# Designing a nanobody against a DUF86 domain-containing protein

The target is a DUF86 domain-containing protein from an unclassified Microbacterium.

Target sequence: MTRAPRDRLLDMLASCDAIADHINRDDTDEGILFDALRMRLLEIGEAAKDLPTGLTDTEPEIPWSMIIRTRDRLAHHYFDTTHAIVFEAAHHEVPVLAQAVHRMLAVLDEA

Starting nanobody, numbered sequentially along its chain: QVQLVESGGGLVQPGRSLRLSCAASGYDISFAYAAWYRQAPGKQRELVASIDGFGDTDYADSVKGRFTISRDNGKNTVYLQMNSLKPEDTAVYYCNVAFGRYWGQGTQVTVSS

Backbone model:
Amino acid sequence: MTRAPRDRLLDMLASCDAIADHINRDDTDEGILFDALRMRLLEIGEAAKDLPTGLTDTEPEIPWSMIIRTRDRLAHHYFDTTHAIVFEAAHHEVPVLAQAVHRMLAVLDEA
Amino acid sequence: QVQLVESGGGLVQPGRSLRLSCAASGYDISFAYAAWYRQAPGKQRELVASIDGFGDTDYADSVKGRFTISRDNGKNTVYLQMNSLKPEDTAVYYCNVAFGRYWGQGTQVTVSS
Repeated sequence: MTRAPRDRLLDMLASCDAIADHINRDDTDEGILFDALRMRLLEIGEAAKDLPTGLTDTEPEIPWSMIIRTRDRLAHHYFDTTHAIVFEAAHHEVPVLAQAVHRMLAVLDEA
Repeated sequence: QVQLVESGGGLVQPGRSLRLSCAASGYDISFAYAAWYRQAPGKQRELVASIDGFGDTDYADSVKGRFTISRDNGKNTVYLQMNSLKPEDTAVYYCNVAFGRYWGQGTQVTVSS
């Protein structure tokens, strides 16, 4: 069963929203927080696979090829660097991606 | 306030080299996604090269083997080394950080006889 592009975008947005919720909690152990953020980024990468080029071309400033390869990127690097990258992405890059996903959903709804 | 300032553009002959710099202030780019885009007159802005927080890079096919993106986190700066320049590389080059959250104002590169 092939997941529809809209469902993939909704999965991505749910993970982006979960990241925003995780970083706004002040009662979470940092190790648990890191694991949760890492998992959400992996989910975003998986959901972005097989998005049609017609949709991703509407947001050309989002690095779709890097997002799609998130599992490989996180698996192949030293732990301390991965920690810093995950927190950077959660705070600074994921909010931009979420806004792009909202615009892409609007494109689909208008079609 | 975050600023990205590009420099290093200019007029050069085909086959020559230029090095572009993008100096960031107000934001530590050490672990951020960074990219160079370019826009020629009458054309859409296109991705030229990118580097993620891990240091992993990607390049447009048209520049692969000729251009190299790098970063110096001690100087909070991203570079684009542009070798074997061709007339079709003529464009305004823009630095972009954090998935398009921050953009520089651009630097002109002109490759002409």

All structures described here, and all gains, losses and ties in binding, are computed rather than measured.

## Design 1

Is the Asp52Tyr variant predicted to be a stronger binder?

No, a weaker one. In the starting design, Asp52 of CDR2 forms a salt bridge with target Arg73. Tyrosine still touches the target's Met66 and Arg73 and adds a hydrogen bond to its Glu93, but cannot pair charges. The salt bridge probably matters more than the new bond. The starting design remains the baseline.

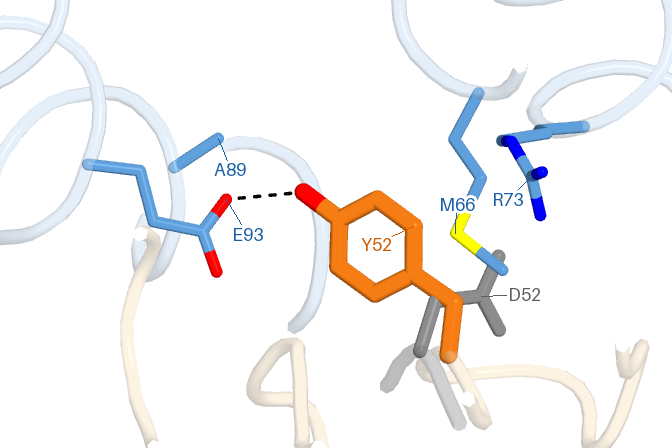
Asp52Tyr, with the old side chain gray, the new one orange, and target Met66, Arg73 and Glu93 blue. Each close-up shows one of several predicted models, with close polar atoms joined by dashes; the description keeps to bonds found in a majority of the models.

## Design 2

True or false: compared with the baseline, Ala32Ile with Ala98Val changes predicted binding very little.

True. In CDR1, Ile32 rests against target Glu88 as alanine did, while in CDR3, Val98 makes fuller contact with target Glu93. Framework Tyr37 and Arg45 lose their contacts with target Glu61, which may cancel any gain. Neither substitution is kept.

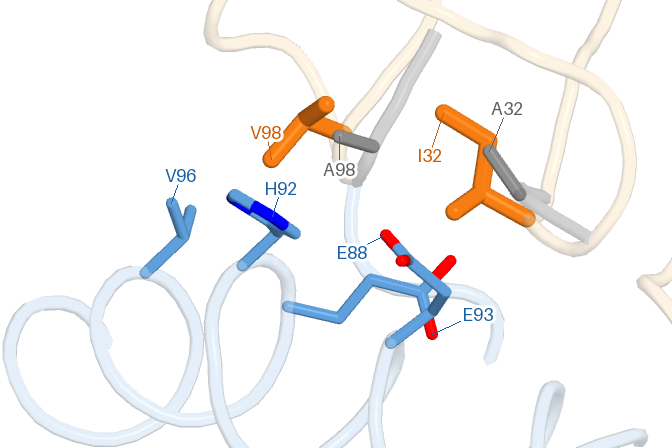
Ala98Val and Ala32Ile with target Glu88, His92, Glu93 and Val96.

## Design 3

Suppose someone swaps in Tyr33Ile. Would that be an upgrade for predicted binding?

Yes, an upgrade. This CDR1 position keeps its backbone hydrogen bond to target Glu93 and its contact with target Met66, while trading packing on the target's Pro63 for packing on Glu93. Binder Phe99 also reaches target Leu97. The smaller, branched side chain may let the surfaces settle together more closely. This design becomes the baseline.

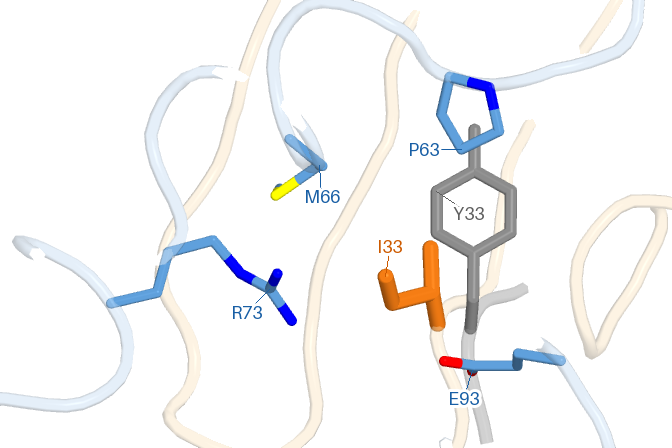
Tyr33Ile with target Pro63, Met66, Arg73 and Glu93.

## Design 4

Is the variant with Ala32His, Ile51Leu, Asp52Gly and Phe54Val expected to bind more strongly?

No, far more weakly, and it has no reliable modelled pose. The substitutions remove Asp52's charge, which pairs with target Arg73, and Phe54's ring, which spans a target patch including Leu74, Thr82 and Ile85. Either loss could hurt, but the four changes cannot be separated. The baseline stays.

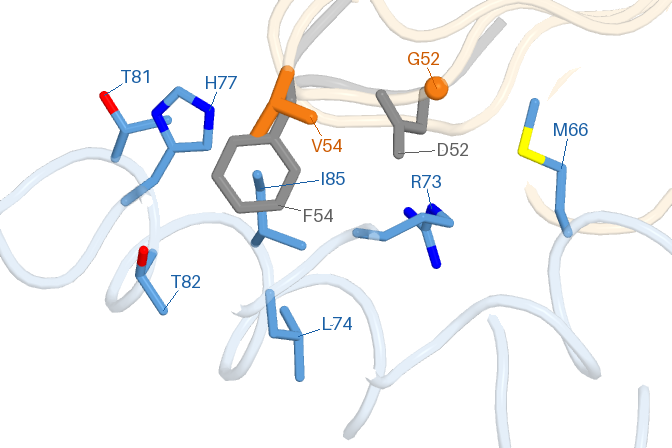
Phe54Val and Asp52Gly with target Met66, Arg73, Leu74 and Ile85.

## Design 5

True or false: Phe54Glu makes little difference to computed binding.

False; it deteriorates. In CDR2, Phe54 lies against target Arg73, Leu74, His76, Thr81, Thr82 and Ile85. Glutamate hydrogen-bonds to target His77, but retains only Thr81 and Ile85 of the old partners. This partly nonpolar patch seems to prefer a broad ring to a charged group, and Phe54 stays.

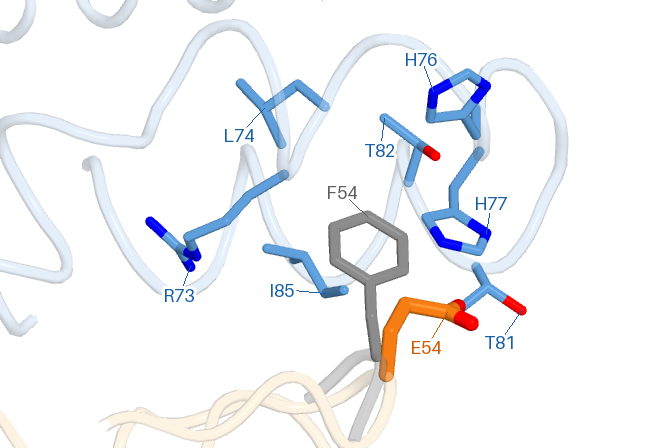
Phe54Glu with target Arg73, Leu74, His77, Thr81 and Ile85.

## Design 6

Suppose Ala32Lys and Ser50Val go in together. Would modelled binding get an upgrade?

No, a large downgrade. Lys32 adds a salt bridge to target Glu88, while binder Phe31 loses that residue and touches target Thr81. In CDR2, Val50 meets target Met66 as serine did. These contacts do not explain so large a drop, but they show that a new salt bridge guarantees nothing. Both substitutions are dropped.

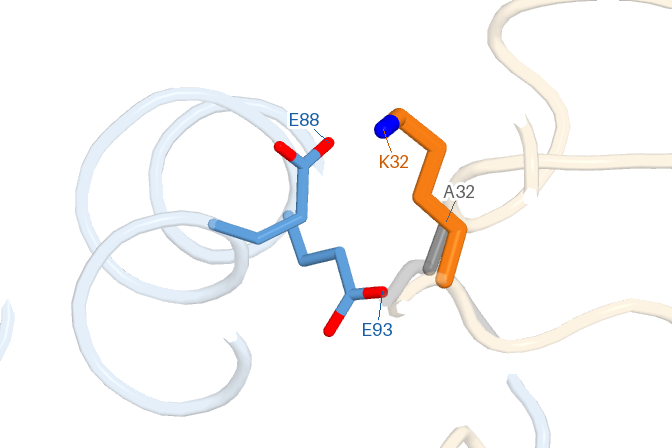
Ala32Lys with target Glu88 and Glu93.

## Design 7

Is the variant with Ile51Tyr and Phe99Ala a stronger binder in the predictions?

No, a much weaker one. In CDR3, Phe99 covers the target's hydrophobic Ile62, Pro63, Ile67, Val96 and Leu97, along with Glu93; alanine reaches only Pro63 and Glu93. CDR2 position 51 just grazes target Met66 before and after. The lost packing could be costly, or tyrosine could disturb the nanobody's own structure. The baseline is unchanged.

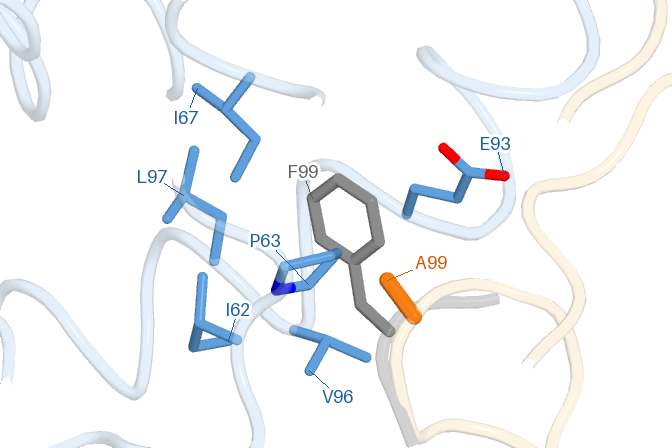
Phe99Ala with target Ile62, Pro63, Ile67, Glu93, Val96 and Leu97.

## Design 8

True or false: Ile51Phe with Asp58Phe leaves predicted binding close to the baseline's.

False; it deteriorates sharply. Asp58 of CDR2 hydrogen-bonds to target Ser65 and forms a salt bridge with target Arg69, whereas phenylalanine merely leans on Ser65. Binder position 51 still hardly meets the target. Losing the polar links is a plausible cause, though bulk at 51 may contribute. Neither change carries forward.

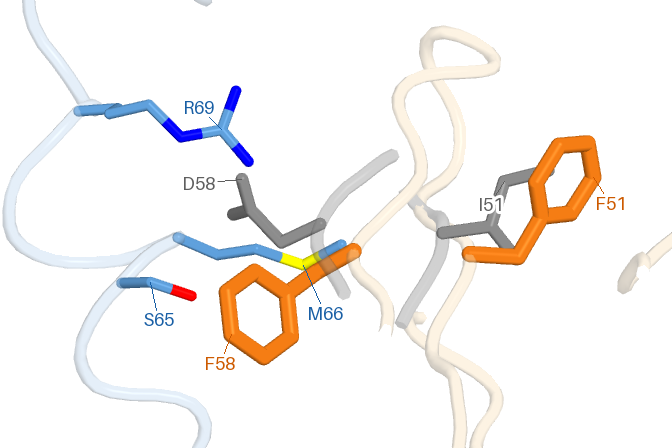
Asp58Phe and Ile51Phe with target Ser65, Met66 and Arg69.

## Design 9

Suppose someone swaps in Phe31Asn and Phe99Ala. Would the prediction be an upgrade?

Yes, an upgrade. In CDR1, Asn31 keeps phenylalanine's contacts with target Ala84, Ile85 and Glu88. Ala99 again gives up most of the hydrophobic patch, while binder Ile33 gains target Pro63 and framework Gln44 gains target Pro60.

Phe99Ala also appears in Design 7, so its partner substitution evidently matters: Ile51Tyr may be harmful, Phe31Asn helpful, or both. The contacts do not settle which. This design becomes the baseline.

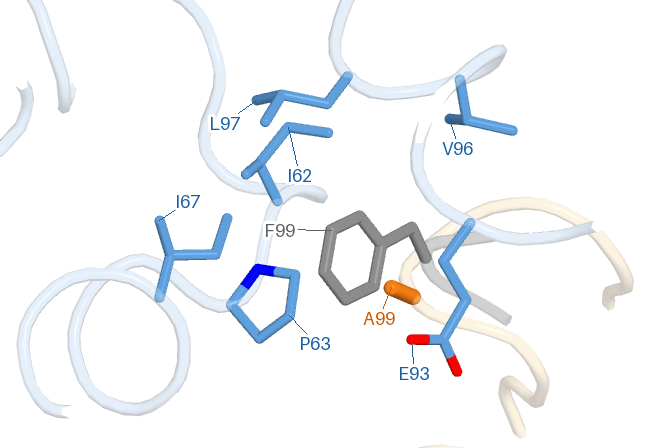
Phe99Ala beside target Ile62, Pro63, Ile67, Glu93, Val96 and Leu97.

## Design 10

Is the Tyr27Arg variant predicted to bind more strongly?

No, about as well. In CDR1, a hydrogen bond to target Glu88 becomes a salt bridge, and contact with target His92 persists. Charged groups must shed water to pair, which may offset the added attraction. The baseline keeps Tyr27.

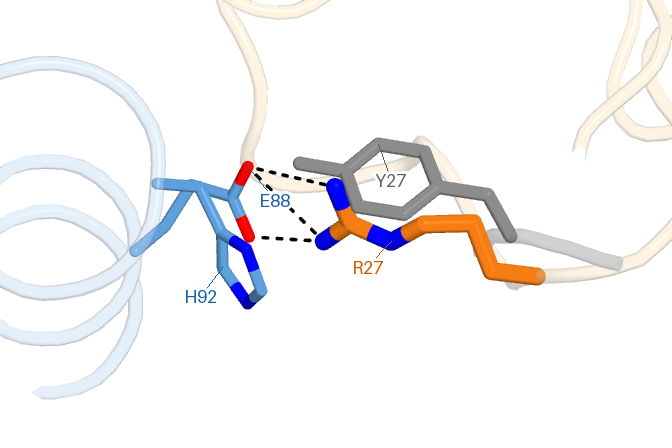
Tyr27Arg with target Glu88 and His92.

## Design 11

True or false: Ala32His with Gly100Val has little effect on computed binding.

False; it falls steeply, and the variant's placement is uncertain. In the baseline, Ala32 sits against target Glu88 and CDR3's Gly100 skims target Glu61 and Val96. Larger side chains might crowd either site, and valine could restrict a backbone shape that glycine allows. Both are discarded.

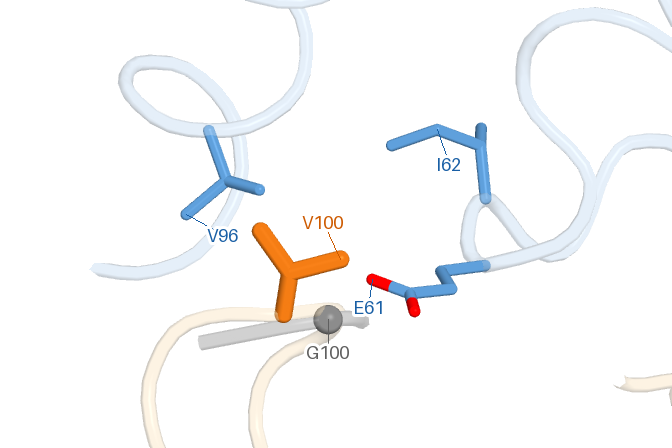
Gly100Val, overlaid on the baseline's pose, with target Glu61, Ile62 and Val96.

## Design 12

Suppose Asp58Gly goes in alone. Would that upgrade predicted binding?

No, it is a large downgrade, with no dependable pose. Glycine has no side chain to bond with target Ser65 or Arg69, and it may also loosen the backbone. Together with Design 8, this suggests that the aspartate's polar links are important. Asp58 stays.

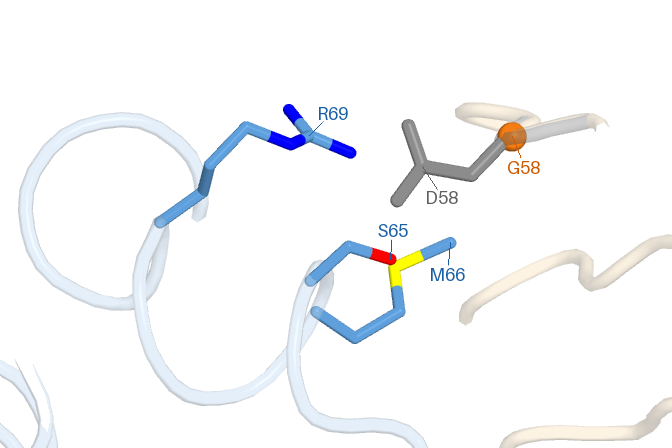
Asp58Gly, overlaid on the baseline's pose, with target Ser65, Met66 and Arg69.

## Design 13

Is the variant with Tyr27Arg and Ala99Arg expected to be a stronger binder?

No, a far weaker one, and its contacts cannot be assigned reliably. Tyr27Arg alone is about neutral on this baseline, which points to Ala99Arg. Ala99 touches target Pro63 and Glu93 beside the hydrophobic patch, where a long, charged side chain probably fits poorly despite the nearby glutamate. The baseline holds.

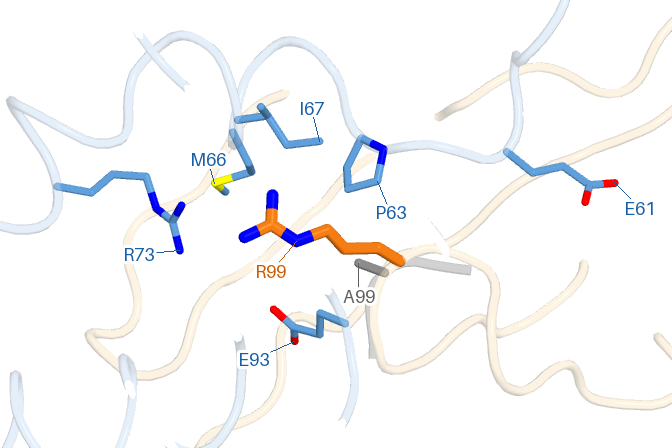
Ala99Arg, overlaid on the baseline's pose, with target Pro63, Met66, Ile67 and Glu93.

## Design 14

True or false: combining Tyr27Ile, Ala32Tyr, Ser50Val and Arg101Pro changes modelled binding very little.

False; it deteriorates greatly, and no trustworthy pose emerges. Isoleucine cannot reproduce Tyr27's hydrogen bond to target Glu88, nor proline the bonds from CDR3's Arg101 to target His91 and His92. Binder positions 32 and 50 also gain bulk, so the blame cannot be assigned. None of the four is kept.

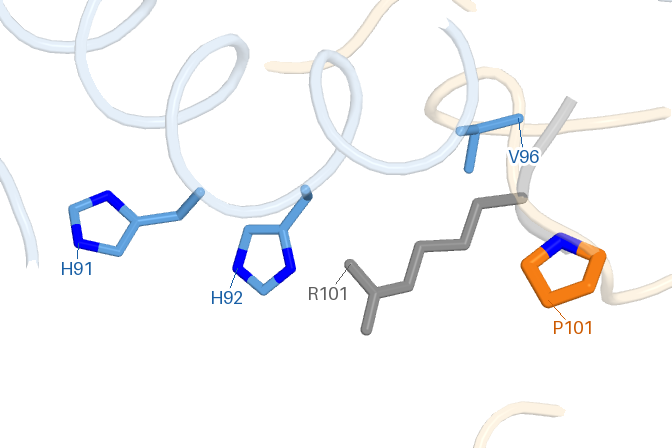
Arg101Pro, overlaid on the baseline's pose, with target His91, His92 and Val96.

## Design 15

Suppose someone swaps in Tyr27Asp, Ile33Val, Phe54Leu and Asp58Lys. Would that be an upgrade for computed binding?

No, a severe downgrade, with the pose left in doubt. Judging from the baseline, Asp27 would face target Glu88 and Lys58 would face target Arg69, bringing like charges together at both sites. Repulsion is a reasonable guess, and the smaller Val33 and Leu54 may also lose packing. The baseline stays.

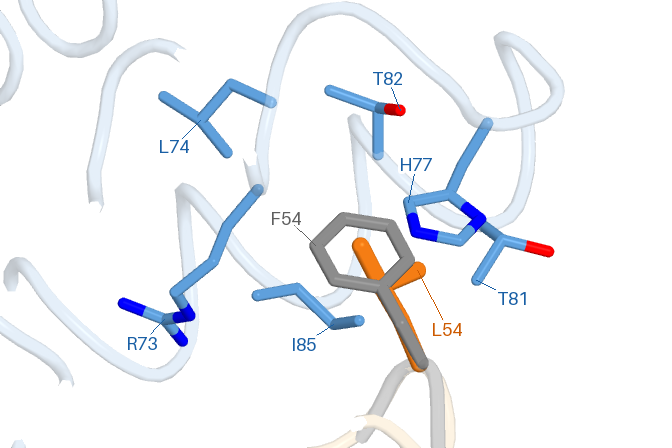
Phe54Leu, overlaid on the baseline's pose, with target Arg73, Leu74, His77 and Ile85.

## Design 16

Is the variant with Ala32Ser, Ala34Thr, Ala98Phe and Arg101Gly predicted to be a stronger binder?

Yes, stronger. Where Ala98 scarcely reaches the target, Phe98 covers its Ile62, Pro63, Ile67, Glu93 and Val96, much of the patch vacated by binder Phe99. Ser32 trades packing on target Glu88 for a hydrogen bond to target Glu93. Arg101's hydrogen bonds disappear, but binder Gly100 now bonds backbone to backbone with target His92, which binder Ala99 also touches. CDR1 position 34 makes no lasting target contact either way.

Refilling the hydrophobic patch may help, but no substitution is tested alone. All four are kept.

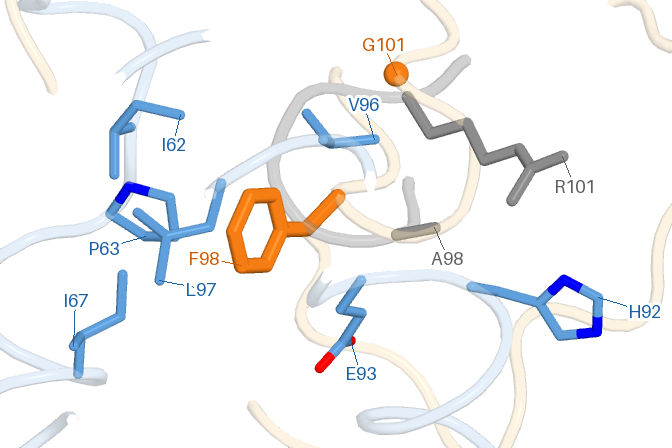
Ala98Phe and Arg101Gly with target Ile62, Pro63, Ile67, His92, Glu93 and Val96.

## The final design and what the target wants

Design 16 is the best overall and is predicted to bind far better than the start. It carries Phe31Asn, Ala32Ser, Tyr33Ile, Ala34Thr, Ala98Phe, Phe99Ala and Arg101Gly.

Final sequence: QVQLVESGGGLVQPGRSLRLSCAASGYDISNSITAWYRQAPGKQRELVASIDGFGDTDYADSVKGRFTISRDNGKNTVYLQMNSLKPEDTAVYYCNVFAGGYWGQGTQVTVSS

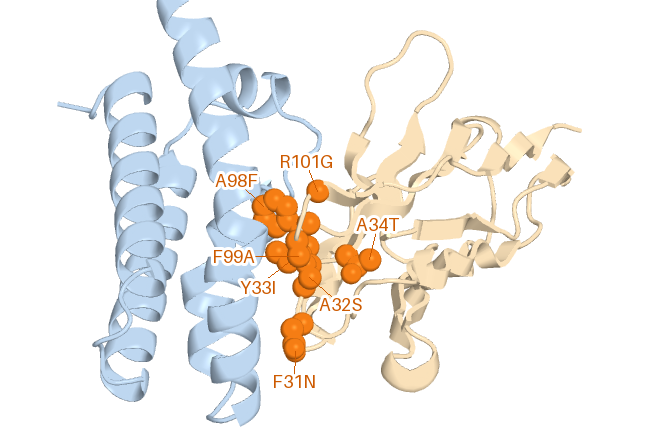
The final complex, with the target pale blue, the binder pale orange and side chains that differ from the start as orange spheres.

The predictions favor aromatic rings on two target patches: binder Phe54 near target Leu74 and Ile85, and binder Phe98, next to a small residue at 99, on target Ile62, Pro63, Ile67 and Val96. They also favor aspartates at binder positions 52 and 58, paired with target Arg73 and Arg69, and isoleucine over tyrosine at 33, against target Met66.

In the best model, binder Tyr27, Ser32 and Gly100 add hydrogen bonds to target Glu88, Glu93 and His92 respectively, while framework Tyr37, Arg45 and Trp103 meet target Glu61.

The predictions argue against removing either aspartate or placing glutamate at binder position 54 or arginine at 99. More tentatively, since these appear only in combinations, they disfavor replacing the binder's Ile51 or Gly100, using valine at 50, or putting histidine, lysine or tyrosine at 32.